Designing a minibinder for a RiboL-PSP-HEPN domain-containing protein

The target is a RiboL-PSP-HEPN domain-containing protein from Methanosarcina acetivorans.

Target sequence: MVHNLPYKITLIDARASVDTLNQTIEWLHQGYLAQKWYMIVKRFDEAEKLLLSDNSNSDENQIHPNINNAIIMVYSALEEALSLKKISLNLQSNDCENVFSNVELLAAHGINVRSNAWEKLTSMRNRMVHGTNLGNTNTKIESLNFLLPDLRTVLKMLNPLDLEIEEISYAKVSIDVV

Starting binder, our first reference: MSLRINVYFFDPERLEKFKAEIGLDPDDIEVISDHHVRIDFTELPPPDTILRILAAAFGLRRR

In silico complex, binder last:
Amino acid sequence: MVHNLPYKITLIDARASVDTLNQTIEWLHQGYLAQKWYMIVKRFDEAEKLLLSDNSNSDENQIHPNINNAIIMVYSALEEALSLKKISLNLQSNDCENVFSNVELLAAHGINVRSNAWEKLTSMRNRMVHGTNLGNTNTKIESLNFLLPDLRTVLKMLNPLDLEIEEISYAKVSIDVV
Amino acid sequence: MSLRINVYFFDPERLEKFKAEIGLDPDDIEVISDHHVRIDFTELPPPDTILRILAAAFGLRRR
């Protein structure tokens, strides 16, 4: 009597279930990444809108807080995008790492996002935070506008998704195997 | 082996779009509330079915 076919069928079914669960976990992870990435790109886009809203001011000696806000928003969007890309690649770092060390970490893993625009943007942000650079607002606007194409290229390279966002949805999913 | 998928939407309009997009028999979709649907499978569905449900839930598509 050589009839143990149910055991072999069970093993095949168990393997198919594992493959299904692994794909499910990956898609849940993509959902999380998509929600974060959408907000990052939106913040970058909002910074560009702020620059446009300031361009009609006739008094060039006025301080324009929108340029300072745009610098902060661009810097923070890119900083968060670096962090999100690290998460998507399962790279761990201590909390005391900075933008430049994260750029080098990603480059070591094949994601080369080095750009002279990082150094210039960081300098603009640091001088603003310390209150030491109140210079000509038009010069600041021109400088940021000059950097934006390179910075958007960096942002695109930091995209952590294997998928496209068609219409963002704030959904939660719970899956139970019984 | 069975599988239960619960999907919770912040926006009820996304729930209605979800129901239309996933291509399942309406009798297989249990609407618990205007923010919550439940889908029960008595056998594990094909992976493409699960992926389609999740893509619709999160608003994603393949490139």
């Amino acid at each position: 009597m050589v009839h143990n076919l149910p055991y072999k069928i069970t093993l095949i079914d168990a393997r198919a279930s594992v493959d299904t669960l692994n794909q499910t976990i990956e898609w849940l992870h993509q959902g999380y990444l998509a929600q974060k990435w959408y907000m990052i790109v939106k913040r970058f886009d909002e910074a560009e809108k702020l620059l446009l809203s300031d361009n009609s001011n006739s008094d060039e000696n006025q301080i324009h807080p929108n340029i300072n806000n745009a610098i902060i928003m661009v810097y923070s969007a890119l900083e968060e995008a670096l962090s999100l890309k690290k998460i998507s690649l399962n790279l761990q770092s201590n909390d005391c790492e900075n933008v430049f060390s994260n750029v080098e970490l990603l480059a070591a893993h094949g994601i080369n996002v080095r750009s002279n625009a990082w150094e210039k943007l960081t300098s603009m942000r640091n001088r603003m935070v310390h209150g030491t650079n109140l210079g000509n607002t038009n010069t600041k606007i021109e400088s940021l506008n000059f950097l934006l194409p390179d910075l958007r290229t960096v942002l695109k390279m930091l995209n952590p998704l294997d998928l496209e966002i068609e219409e963002i949805s704030y959904a939660k999913v719970s899956i139970d195997v019984v | 082996m069975s599988l239960r998928i619960n999907v919770y939407f912040f926006d009820p309009e996304r729930l209605e779009k979800f129901k239309a997009e996933i291509g399942l028999d309406p009798d297989d979709i249990e609407v618990i509330s205007d923010h919550h649907v439940r889908i029960d499978f008595t056998e594990l569905p094909p992976p493409d079915t699960i992926l389609r449900i999740l893509a619709a839930a999160f608003g994603l598509r393949r490139r």

All structures and effects described here come from computer prediction, and none is measured.

Following L51R, the binder is predicted to bind the target more strongly. Position 51, in the binder's second helix, lies against the target's W27 as either leucine or arginine. Arginine may suit this spot because its long stem can cover the indole ring while its charged tip stays in water. The binder's P47 also gains contact with target Q23, while its L60 loses target Q30. This variant becomes the reference.

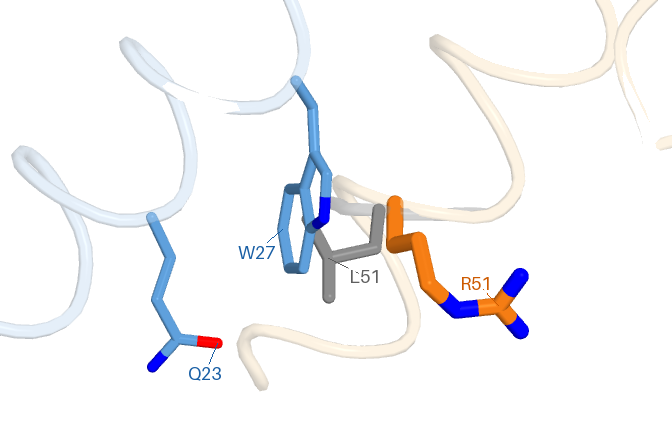
L51R beside target Q23 and W27, with the old side chain gray, the new one orange and target residues blue. Each close-up shows one of several predicted models, with close polar atoms joined by dashes; some don't hold up in repeat predictions, and the text doesn't count them.

According to the prediction, M1R+V7A+R51F+R61Q makes the binder much worse at holding the target. The model cannot place it reliably, so only the old contacts can guide us. M1 touches target S17 and V177, V7 in the first strand meets target V173, R51 covers target W27, and R61 in the tail forms a salt bridge with target E164. Shrinking V7 or neutralizing R61 could be costly, but the four swaps cannot be separated. The reference stays.

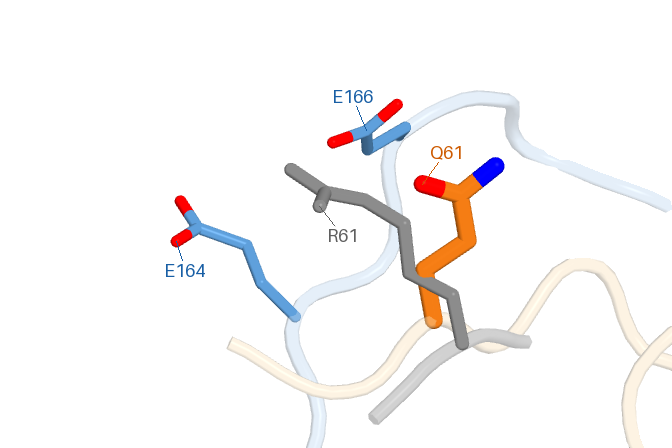
R61Q with target E164 and E166.

Let's talk about R4L. It leaves predicted binding about the same. This strand residue hydrogen bonds to target D176 from backbone to backbone, which leucine does as well as arginine. The positive charge appears dispensable, and the reference is unchanged.

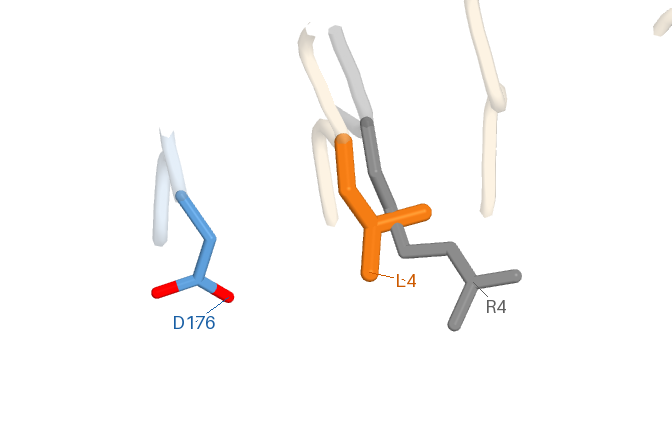
R4L with target D176.

Following L60Q, the binder is expected to bind far more weakly. L60, just past the second helix, nestles among the target's A34, L163 and I165. The variant has no dependable bound structure, probably because a polar amide is poorly suited to these nonpolar neighbors. We keep leucine.

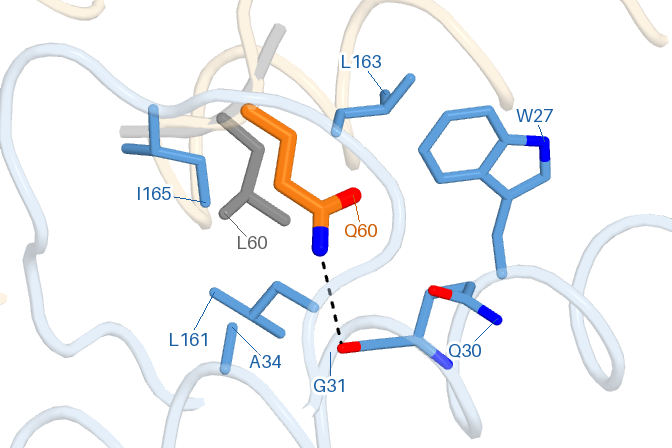
L60Q amid target residues including A34, L163 and I165.

In the prediction, S2L leaves the binder much less able to hold the target. The backbone hydrogen bond from this end of the strand to target V178 survives. Elsewhere, the binder's M1, P47 and F58 lose target S17, Q23 and Q35 respectively, while L54 gains target T24, and A55 and L60 reach target W27. This suggests a shift in seating, but does not clearly explain so large a loss. Serine stays.

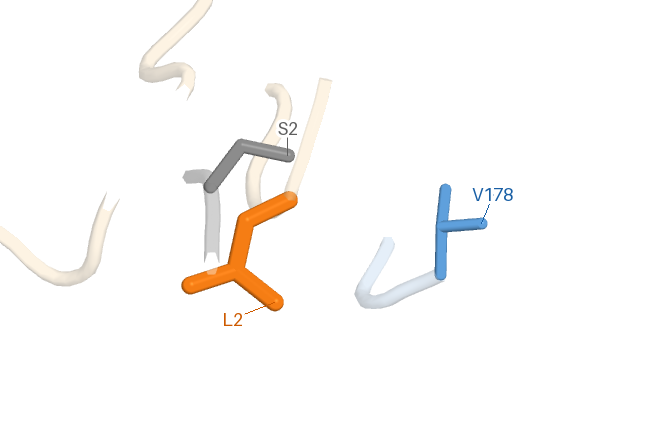
S2L with target V178.

Now take F58L. It badly hurts predicted binding. F58, at the end of the second helix, fits among the target's L28, G31, Q35 and V173, and its backbone bonds to target S169. With leucine, no trustworthy complex emerges. Glycine has no side chain, so G31 likely leaves a hollow that a broad ring fills better than leucine can. The reference keeps F58.

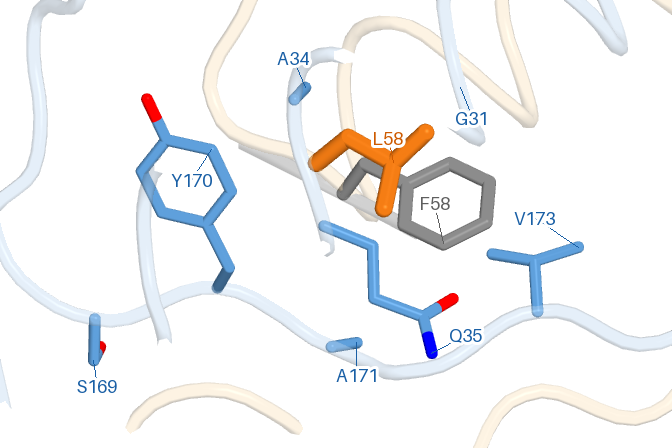
F58L with target residues including G31, Q35, S169 and V173.

With L44V+I50R+R51F+A57M, the binder is modelled as binding far more weakly, and its position becomes uncertain. In the reference, loop residue L44 touches target S17. Along the second helix, I50 meets target T24 and W27, R51 also meets W27, and A57 makes a backbone hydrogen bond to target S169. A charge at 50 or extra bulk at 57 might disrupt this face, though no single swap can be blamed. None is kept.

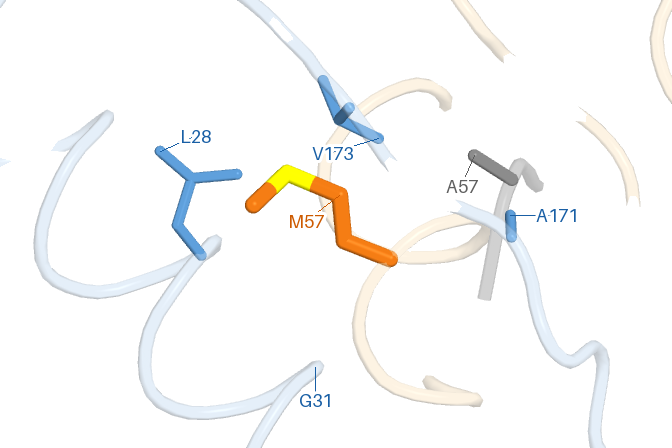
A57M, laid onto the earlier design's pose, with target L28, G31, A171 and V173.

According to the prediction, L44I+P47A+R51K makes the binder no better or worse at holding the target. I44 keeps target S17 and adds T20, whereas A47, early in the second helix, only grazes the target's T20 and Q23, which proline rests against. K51, long and positive like arginine, stays on target W27. The binder's F10 also gains a backbone bond to target Y170. Small gains and losses may cancel, and the reference stands.

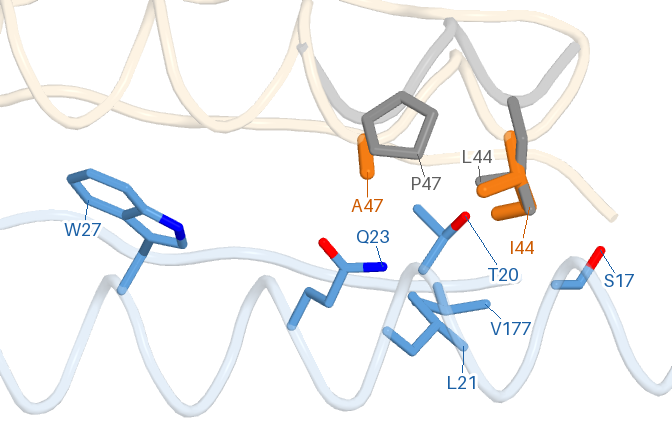
L44I and P47A with target residues including S17, T20 and Q23.

Consider M1I+F58Q. It sharply reduces predicted binding, and the model finds no convincing arrangement. M1I alters the terminal residue touching target S17 and V177, while F58Q puts an amide in place of the ring beside target L28, G31 and V173. Given the result for F58L, losing the ring is the likelier cause, although M1I may contribute. We carry neither forward.

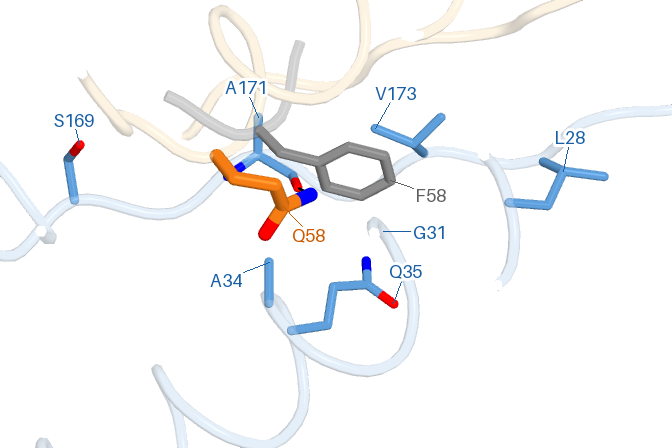
F58Q with target residues including L28, G31, Q35 and V173.

Following M1S+L54V, the binder is predicted to bind more strongly. S1 gives up methionine's contacts and only brushes target R15 and V178. V54, in the second helix, keeps target W27 and L28 but no longer reaches V173. The binder's L44 and P47 lose contacts too, while F58 gains target P6 and L60 regains target Q30. Smaller side chains may let the helix end settle better, though we cannot say which swap matters. This is the new reference.

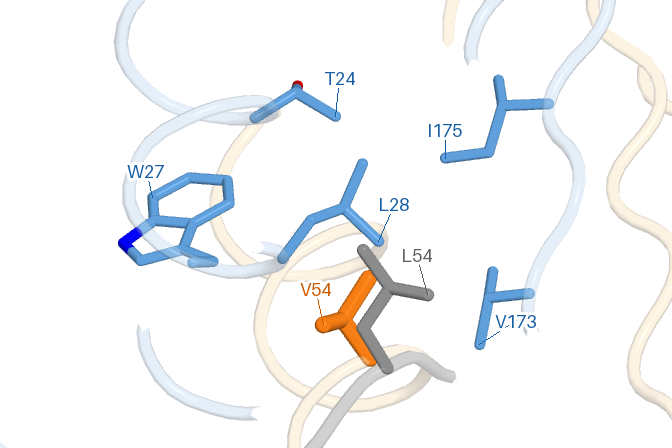
L54V with target residues including W27, L28 and V173.

The prediction is that L3M+R4L+P47M makes the binder better at holding the target. In the strand, M3 keeps target I175 but loses V177, and L4 retains the backbone bond to target D176. Where P47 now scarcely reaches the target's T20, Q23 and W27, the longer M47 lies against all three. F58 also recovers target Q35. R4L was neutral earlier, and the added reach at 47 is a plausible, though not isolated, source of the gain. All three swaps enter the reference.

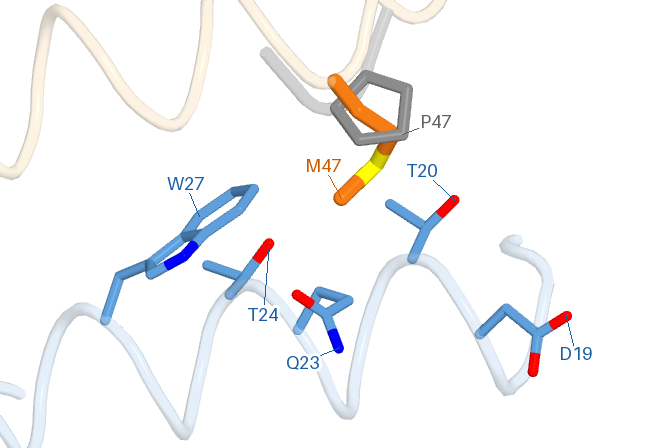
P47M with target residues including T20, Q23 and W27.

Let's look at Y8H. It hardly changes predicted binding. Histidine loses tyrosine's side-chain contact with target K172 but preserves the backbone hydrogen bond to it. As at position 4, strand pairing seems to count for more than the side chain. The reference keeps tyrosine.

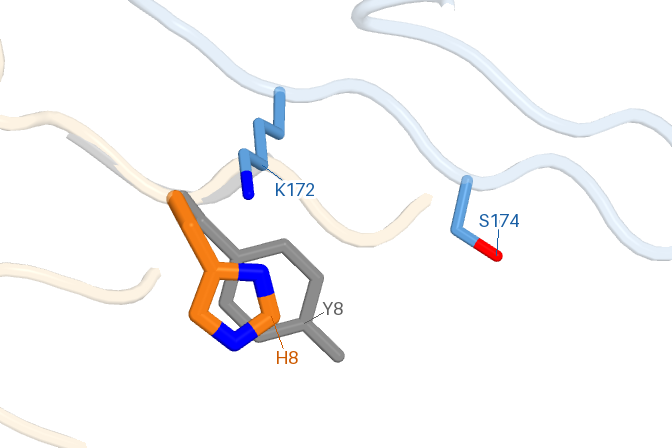
Y8H with target K172 and S174.

After I50L+R51S, the binder is expected to bind much more weakly. I50 sits against target T24 and W27, but L50 only skims target T20 and T24. S51 still touches W27 and even hydrogen bonds to it, and the binder's R14 gains target S169. These additions apparently cannot make up for poorer coverage of the tryptophan, to which either swap may contribute. Both are dropped.

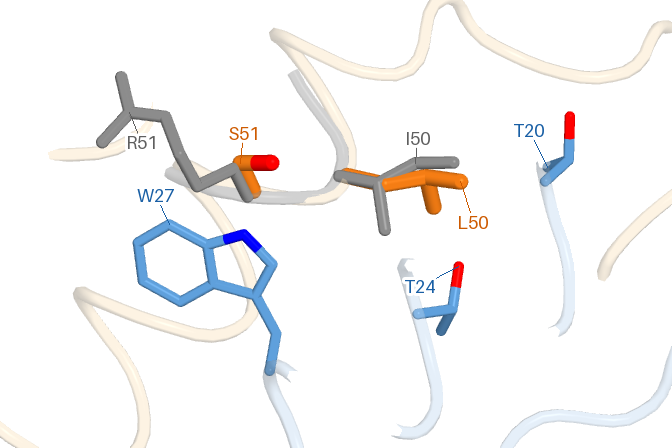
I50L and R51S with target T20, T24 and W27.

According to the prediction, Y8H+F10E+E21L+A55L improves the binder's hold on the target. H8 again keeps its backbone bond to target K172. In the following loop, E10 rests against target Y170, which F10 only grazes. L55 extends from the second helix to target L163, a nonpolar contact that alanine lacks. Position 21, in the first helix, has no consistent target contact before or after, but nearby R14 and K17 gain contacts with target S169 and E167. Y8H alone is neutral, so the benefit probably involves the other swaps. All four join the reference.

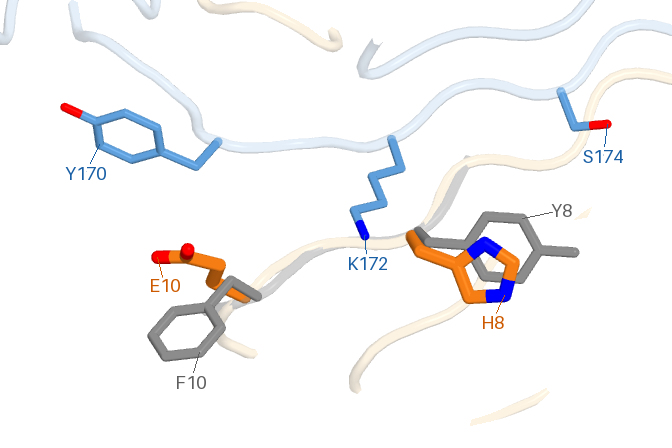
Y8H and F10E with target Y170, K172 and S174.

Let's talk about L60K. It greatly weakens predicted binding and leaves no reliable placement. L60 now lies among target Q30, A34, L163 and I165, where lysine would bring a charge into largely nonpolar surroundings. Together with L60Q, this suggests that the site needs a hydrophobic side chain. Leucine remains.

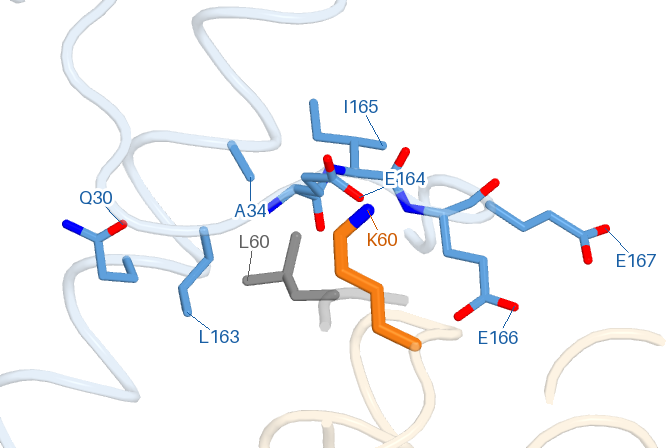
L60K, laid onto the earlier design's pose, with target residues including Q30, A34, L163 and I165.

Following M3Q, the binder is predicted to bind far more weakly, with no well-defined complex. Both leucine and methionine at this strand position lean on target I175. Glutamine is about as long as methionine, so its polarity is the likely problem. The reference keeps M3.

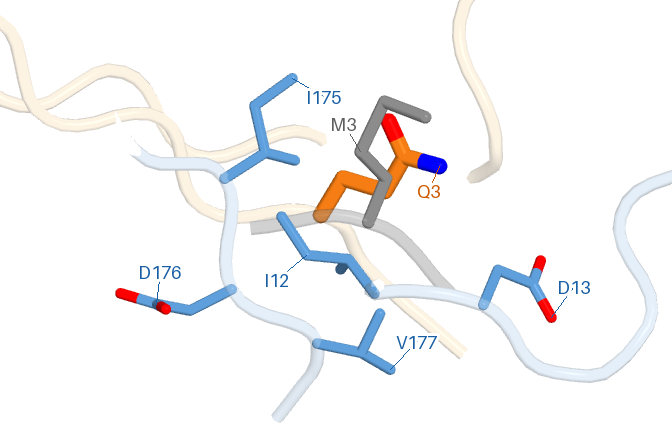
M3Q with target residues including I175 and V177.

The best design overall is the reference produced by Y8H+F10E+E21L+A55L, which also carries M1S+L3M+R4L+P47M+L51R+L54V. It is predicted to bind far better than the starting binder, with a confidently modelled interface.

Final binder: SSMLINVHFEDPERLEKFKALIGLDPDDIEVISDHHVRIDFTELPPMDTIRRIVLAAFGLRRR

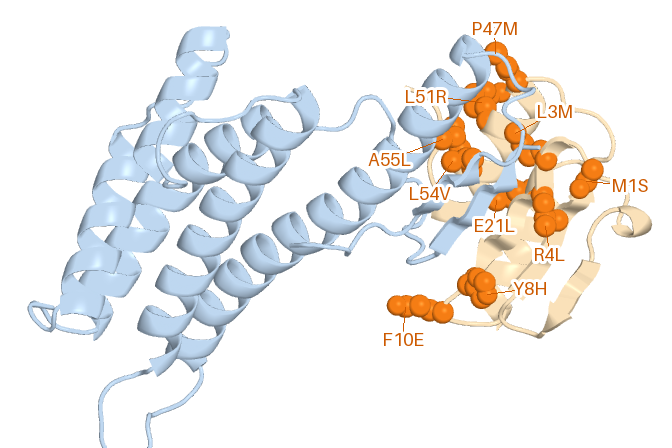
The whole final complex, with the target pale blue, the binder pale orange and the side chains that differ from the start as orange spheres.

The predictions favor a binder whose first strand pairs with the target's K172 to V178 through backbone bonds at positions 2, 4, 6 and 8. Positions 4 and 8 tolerate the swaps tried, but position 2 does better as serine than leucine. Between them, nonpolar M3, I5 and V7 cover target I175 and V173, and glutamine at 3 is disfavored.

On the second helix, the predictions favor surrounding target W27 with M47, I50, a long, positive residue at 51 and a compact V54, with L55 reaching target L163. Most of this support comes from combined swaps. The clearest preferences are the aromatic F58 over target G31 and the hydrophobic L60 among target A34, L163 and I165, so avoid losing the ring at 58 or putting a polar or charged group at 60. Finally, the best design keeps salt bridges from R14 and K17 to target E167 and from R61 to target E164, although none is tested on its own.